# Design review: an antibody Fv against a JAB domain-containing protein

The target is a JAB domain-containing protein from Azohydromonas.

Target sequence: MSYMDLCRLSAEQLEALVLDPPGPGCELKGSDPGLLRLLPCGDAERSSRLRQVLCAAHELLVRVAHQSVVGRQLLDEPARVRTFLRVHFTGSDRLTLLVVFLDSRMRVIAAENMFAGSTCQLTVYAREVVKRALELGCVAVFTAHNRPGSDDTTPAAGEVQGIHTVRAALARVDIQVLEHYVVAGMEVVSISQPALP

Starting Fv, with VH and VL each numbered sequentially: VH: EVQLVESGGGLVQPGGSLRLSCAASGLSLKYSIMSWVRQAPGKGLEWVSVFQVGFPPNNADSVKGRFTISRDNSKNTLYLQMNSLRAEDTAVYYCAREGDSDGFDVWGQGTTVTVSS VL: DIQMTQSPSSLSASVGDRVTITCRASQSIDSRLNWYQQKPGKAPKLLIYAASSLQSGVPSRFSGSGSGTDFTLTISSLQPEDFAIYYCQEDYEPNRKATFGPGTKVDIK

Co-folded model of the target and the binder:
């Protein structure tokens, strides 16, 4: 049996992997490639076990970080936004879109990765973003994406097009995208602020 | 880290006007729920006005039609425009943020307004 | 509009005493009540929110209880730094209106 997608496991299943990991020779499949780059390639069973434990522990830490903001206002404190987004995208080597769903008091209902493409192209399934927004009953969102392997926070045209697609889709159901953030390296920049293009 | 600093208080005659400012640091006023709260000498706290993006401003009945709350996002500054001032408007004016708790968890140090002839 | 009252209007107590302050709303406000401490010449400081939740950084000797119309702030063992005026405040009304109680002054004997 191969490893399951760690982001789909329950907290109990992840805790079991950390506390009582599978025996030697098991490896993670479908795991976040960014975290796996911290481990030696082609190493023995010890390296495979370590990779599994680190990946599961990292997923638990990300879930704790998300849980710490649920029910809280986040956008009103830029330093808190930057810290949250850095933690969220740390170790990710795929271009990924995060959508943070907000209630009427700008409190976080949920923070979820939506599908994203590769290279400088942000591919989104607008139908899925709208469906999730309606399921959660949010009134607004903010969004963010990373630029893996780049220190440049200026988004490419394909990334901008993806952002506009999400904004347009949500506008049809009266849900505003309040801010969009670009994460590159350790930098977090809002592109909704006045800046040179 | 998060700080609010009020300014613009002073002595003004009845019927006059004054604009209070509240400069924020560590806090984005664009997305904050912000209020003005005042305290007359020797008296308790009185809520005056509130601003939240996406909602019309709301004012206490005692100041409705005379006071206007506004903000300038580029300066990250909240304002209270006070017109037709009366002696009973004499107070220390605080700006305050409604946080996660729905309580006022960040306050400035206040600015004093004195309305007398 | 909701009217808030507090009892007593003032009190004197010794260090180590248990102090109880009450707040009453003119109608049910569920648990939407906050408590503030204000020292002379200073801005208020939030102590308790949602009737019973302790704000970060506030000593555990402070506690709140109640729901509906009757609320209580308790200081389990009064300290010299607790000399202040204490205000309750409702956040129940729509459009972010807020009403404060008249305050309770706590003097240290």

All structures and binding effects described here are computed predictions, and none has been measured.

## Trial 1: VH D102N and VL R96F

VH D102N with VL R96F leaves predicted affinity level with the starting design, which remains the reference. In CDR-H3, VH N102 gives up the salt bridges to target R105 and R107 but hydrogen-bonds to R107. In CDR-L3, VL F96 still rests against target R105 without placing a positive charge beside it. Lost attraction and relieved repulsion may cancel.

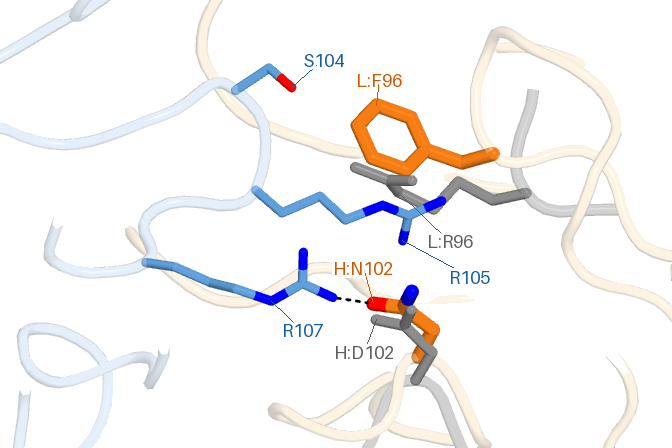
VH D102N and VL R96F near target S104, R105 and R107, with old side chains gray, new ones orange and target residues blue. These views use one predicted model apiece and draw its polar contacts as dashes; the description keeps to bonds found in a majority of the models.

## Trial 2: VH L27G and VH S32K

With VH L27G and S32K in CDR-H1, predicted affinity falls. The variant cannot be placed reliably, so its contacts are unknown. In the reference, VH L27 lies against target D76 and VH S32 only grazes it. Removing the leucine side chain or forcing a long lysine into a small position could each unsettle the loop.

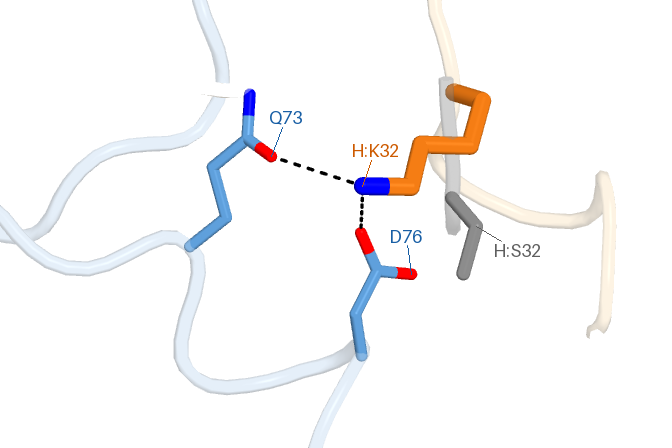
VH S32K with target Q73 and D76.

## Trial 3: VH S32A and VL R96Q

The design carrying VH S32A and VL R96Q is superior by the score and becomes the reference. VH A32, like the serine, only brushes target D76. VL Q96 makes no lasting target contact, whereas the arginine pressed a like charge against target R105. Relief of that repulsion is a plausible cause, although the alanine may also contribute.

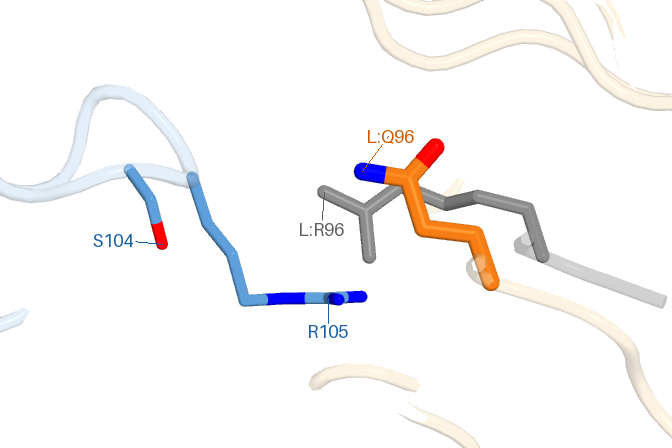
VL R96Q with target S104 and R105.

## Trial 4: VH P57N and VH E98D

Predicted affinity holds steady under VH P57N and E98D. Neither residue at VH 57, in CDR-H2, engages the target consistently. In CDR-H3, the shorter VH D98 keeps the salt bridge to target R105 and the backbone hydrogen bond to target Q73. VH Y31 loses contact with target D76, and VH G99 its bond to target Q73, at no evident net cost.

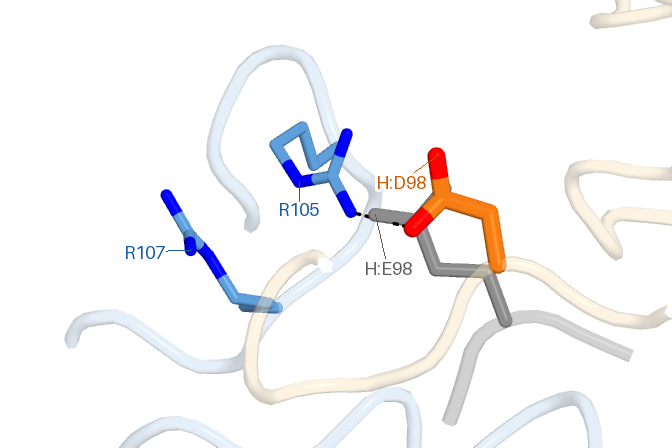
VH E98D with target R105 and R107.

## Trial 5: VH E98S and VH D102E

Combining VH E98S with D102E makes little difference to the score. VH S98 keeps the backbone bond to target Q73 but loses the salt bridge to target R105. The longer VH E102 still pairs with target R105 and R107 and now also lies against R105. Either one acid suffices here, or the added packing offsets the loss.

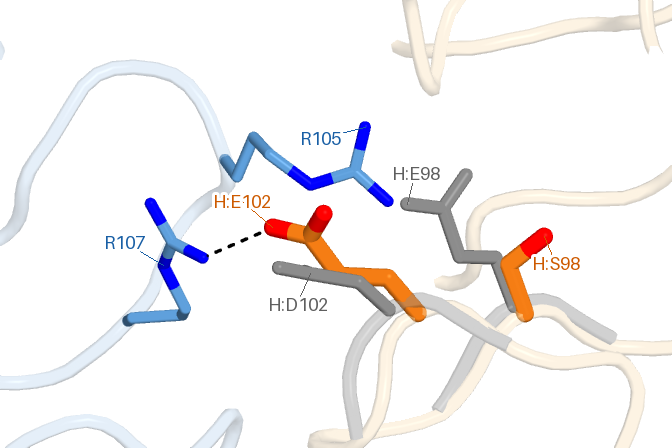
VH D102E and E98S with target R105 and R107.

## Trial 6: VH Y31F and VL Q96G

VH Y31F and VL Q96G together score about the same as the reference. VH F31 keeps the ring against target L75, D76, L178 and E179 but loses the hydrogen bonds to E179 and the L178 backbone, suggesting that the hydroxyl is dispensable. VL 96 still has no stable target contact. Elsewhere, VH D100 loses its salt bridge to target R80.

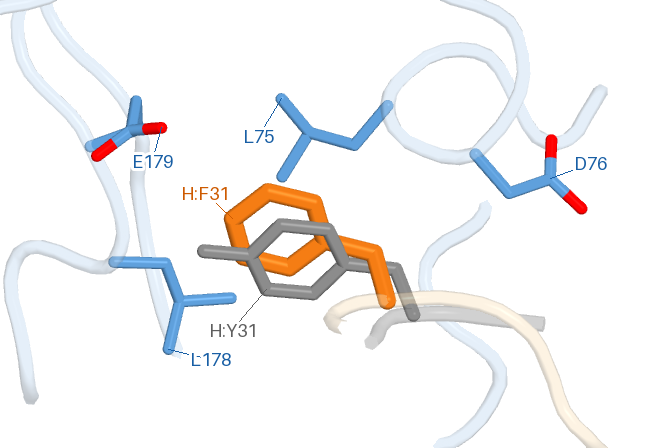
VH Y31F with target L75, D76, L178 and E179.

## Trial 7: VH S28T and VH A32S

VH S28T with the reversion A32S is inferior by the score. VH T28 keeps the backbone-to-backbone hydrogen bond with target D76 but no longer meets target P78, and VH K30 loses its salt bridge to target E179. VH 32 remains at the fringe of target D76. Threonine's branching may displace CDR-H1, but losing the alanine could matter too.

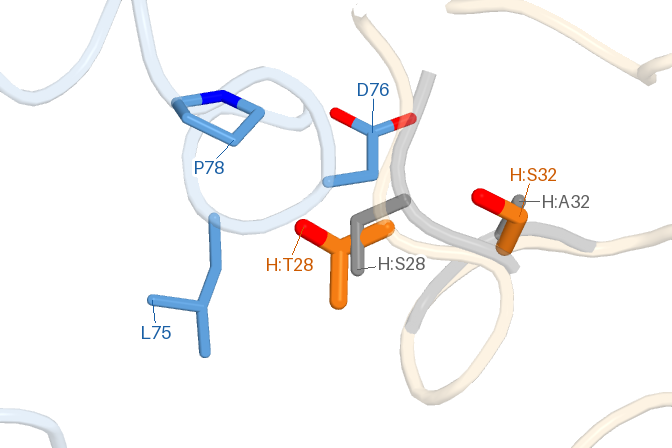
VH S28T and A32S with target L75, D76 and P78.

## Trial 8: VH K30R and VH G99L

After VH K30R and G99L, predicted affinity falls. VH R30 leaves target E179 to hydrogen-bond with the backbone of target P194 and lean on L196. VH L99 loses glycine's backbone bond to target Q73 and only skims R72. Although VH I33 and S101 gain contacts, VH D100 loses its salt bridge to target R80, and VH D102 those to target R105 and R107. Bulk at VH 99 may pull these acids out of place.

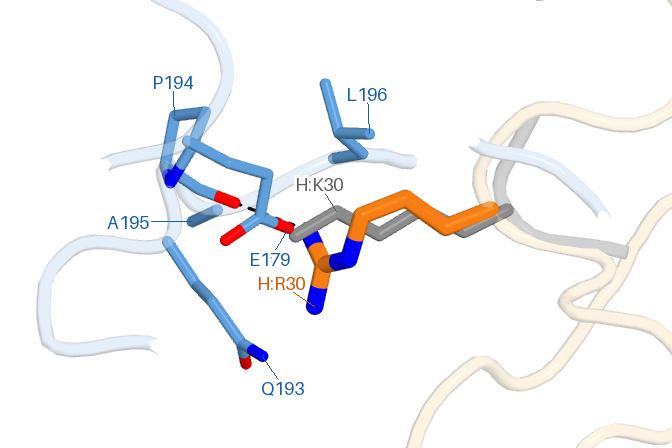
VH K30R with target E179, Q193, P194, A195 and L196.

## Trial 9: VH F55W and VH G99Y

Pairing VH F55W with G99Y gives a design inferior by the score. Both new residues find partners: VH W55 hydrogen-bonds to the backbone of target S104, which phenylalanine only grazed, while VH Y99 lies against target Q73 and R80 and hydrogen-bonds to R80. Yet VH D100 and D102 lose the same salt bridges as in trial 8. The repeat suggests that CDR-H3 needs glycine here to present its acids, though neither trial isolates it.

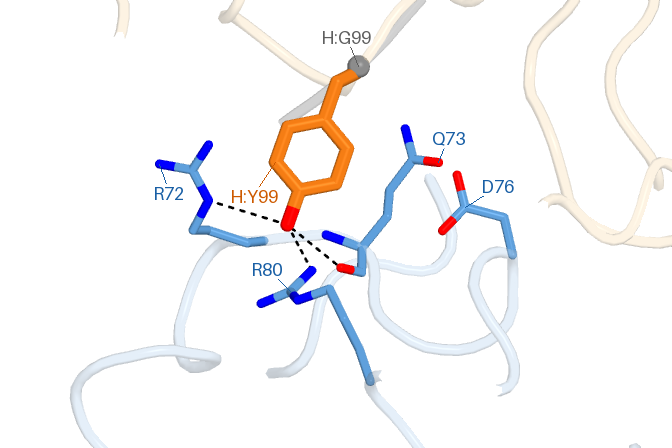
VH G99Y with target R72, Q73, D76 and R80.

## Trial 10: VH Y31R and VH R97L

With VH Y31R and R97L, predicted affinity falls sharply. No dependable pose emerges, so only the old contacts offer clues. VH Y31 sets a ring against target L75 and L178, a hydrophobic surface probably ill suited to arginine. VH R97 forms salt bridges with target D76 and E77, which leucine cannot make.

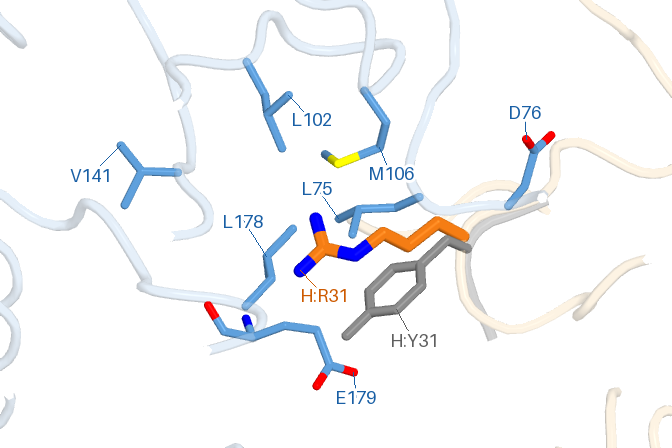
VH Y31R, laid onto the reference's pose, with target residues including L75, D76, L178 and E179.

## Trial 11: VH G26A and VH Y31K

VH G26A plus Y31K is inferior by the score. VH A26 stays peripheral, skimming target E77 and P78 instead of D76 and E77. VH K31 forms a salt bridge with target E179 but loses the ring's contacts with target L75 and D76. Neither the charge pair nor new packing elsewhere appears to replace the aromatic surface.

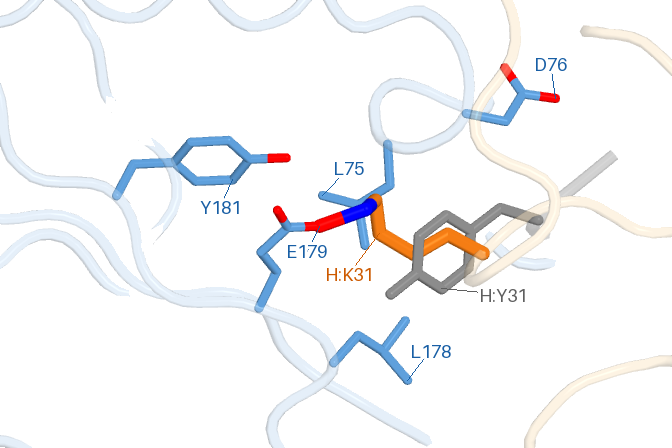
VH Y31K with target L75, D76, L178, E179 and Y181.

## Trial 12: VH S28G and VH I33V

Under VH S28G and I33V, predicted affinity falls steeply. VH G28 keeps its backbone bond to target D76 but loses the packing against D76 and P78. VH V33 hardly reaches target R105, on which isoleucine rested. The whole pose shifts, suggesting that one or both original side chains help seat the Fv.

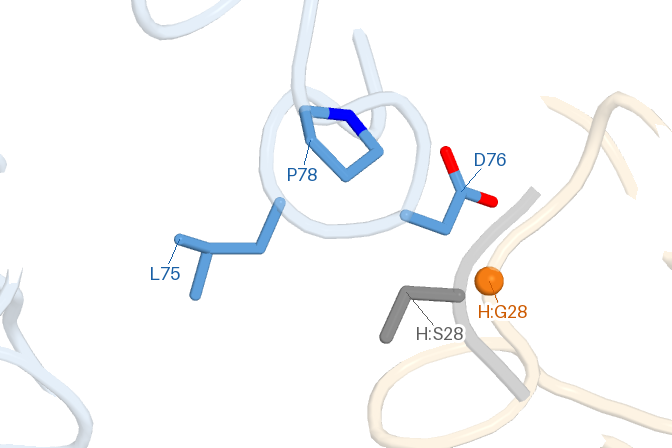
VH S28G with target L75, D76 and P78.

## Trial 13: VH S28D and VH Y31F

VH S28D and Y31F leave predicted affinity essentially unchanged. Despite its charge, VH D28 reproduces serine's contacts with target D76 and P78. VH F31 again preserves the ring's packing without the hydrogen bonds, supporting the view that the ring matters more than the hydroxyl.

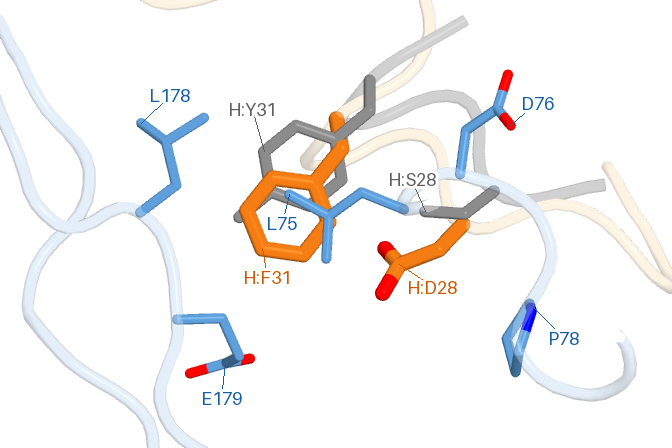
VH Y31F and S28D with target L75, D76, P78, L178 and E179.

## Trial 14: VH S28N and VH F55Y

With VH S28N and F55Y, predicted affinity rises, and both substitutions enter the reference. VH N28 meets target D76 and P78 as serine did, and VH Y55 is as marginal to target S104 as phenylalanine was. VH G99 loses its backbone bond to target Q73. These contacts do not explain the gain, and neither substitution can be credited alone.

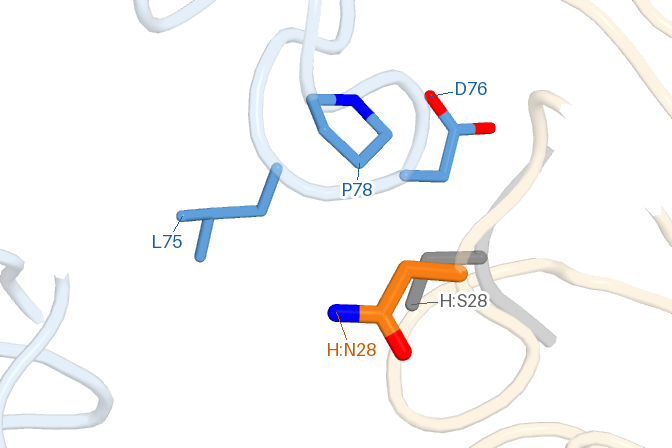
VH S28N with target L75, D76 and P78.

## Trial 15: VH L27Y and VH R97H

VH L27Y with R97H is far inferior by the score. VH Y27 rests on target E77 instead of D76, while framework residue VH V2 loses its contact with target E77. VH H97 offers a hydrogen bond to target D76 in place of salt bridges to D76 and E77. As in trial 10, a large drop accompanies loss of this arginine, suggesting that the acidic pair needs a positive partner.

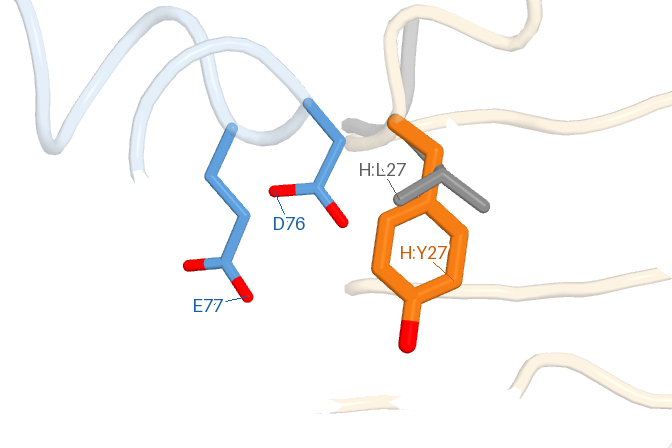
VH L27Y with target D76 and E77.

## Trial 16: VH D100E and VL Q96R

VH D100E and the reversion VL Q96R score on a par with the reference. The longer VH E100 keeps aspartate's contacts, including the salt bridge to target R80, and adds one to target R72. However, VL R96 again crowds target R105 with positive charge, and VH R97 now lies near target R80. Repulsion may be masking a benefit from the glutamate.

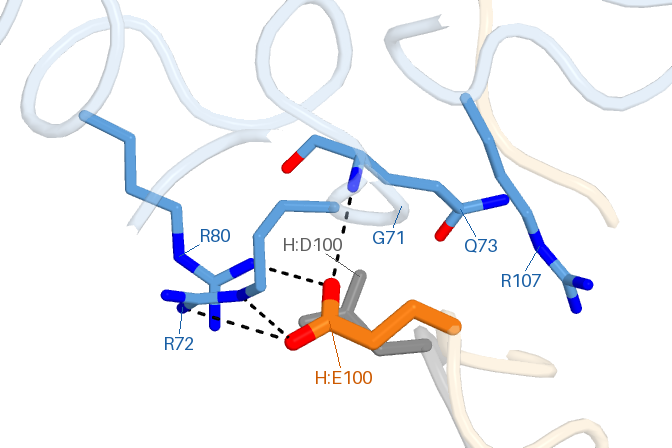
VH D100E with target G71, R72, Q73, R80 and R107.

## Trial 17: VH G26A and VH D100E

When VH G26A accompanies D100E, predicted affinity rises, and both are kept. VH A26, like glycine, only brushes target D76, E77 and P78. VH E100 forms salt bridges to target R72 as well as R80 and extends its packing to Q73 and R107, though its backbone bond to R107 is lost. Glutamate's reach is the likelier cause, but a contribution from alanine cannot be excluded.

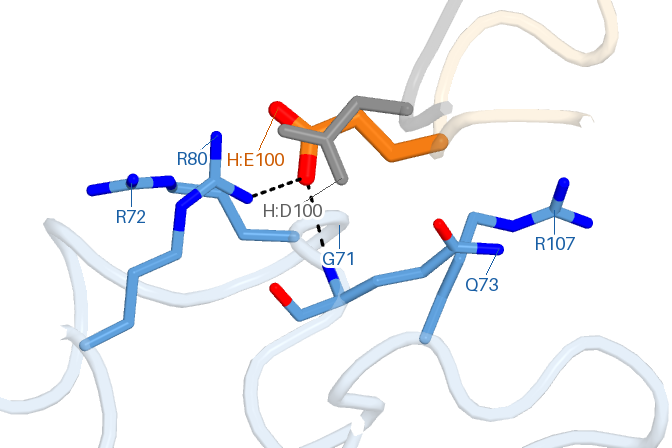
VH D100E with target G71, R72, Q73, R80 and R107.

## The final design

The best design comes from trial 17 and carries VH G26A, S28N, S32A, F55Y and D100E with VL R96Q. It is far superior to the start by the score, and its interface is predicted with confidence.

Final sequence: VH: EVQLVESGGGLVQPGGSLRLSCAASALNLKYAIMSWVRQAPGKGLEWVSVFQVGYPPNNADSVKGRFTISRDNSKNTLYLQMNSLRAEDTAVYYCAREGESDGFDVWGQGTTVTVSS VL: DIQMTQSPSSLSASVGDRVTITCRASQSIDSRLNWYQQKPGKAPKLLIYAASSLQSGVPSRFSGSGSGTDFTLTISSLQPEDFAIYYCQEDYEPNQKATFGPGTKVDIK

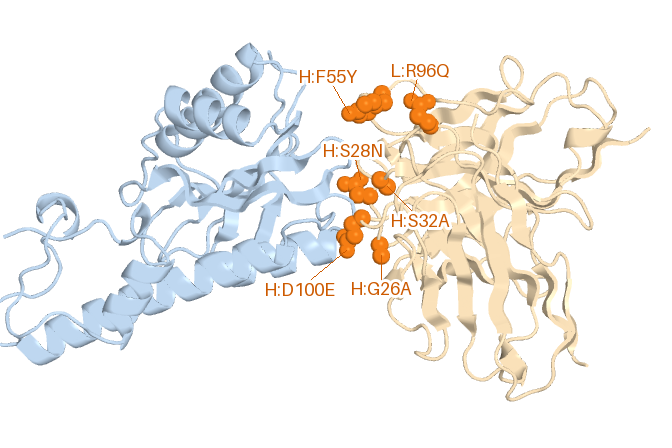
The final complex, with the target pale blue, the binder pale orange and side chains that differ from the start as orange spheres.

## What this target wants from a binder

Because the substitutions come in pairs, preferences at single positions are inferences. The predictions favor a CDR-H3 that matches the target's charges: arginine at VH 97 for target D76 and E77, glutamate at VH 100 for target R72 and R80, and an acid at VH 102 for target R105 and R107. The acid at VH 98 looks more replaceable, while glycine at VH 99 appears to keep the loop in position.

In CDR-H1, they favor an aromatic ring at VH 31 against target L75 and L178, leucine at VH 27 on target D76, lysine at VH 30 for target E179, and isoleucine at VH 33 on target R105. VH 28 suits asparagine, serine or aspartate, and VH 32 a small residue such as alanine. VL 96 is best left uncharged near target R105.

The predictions argue against removing VH R97, adding bulk at VH 99, replacing the VH 31 ring with a basic side chain, placing glycine or threonine at VH 28, or trimming the side chains at VH 27 and 33.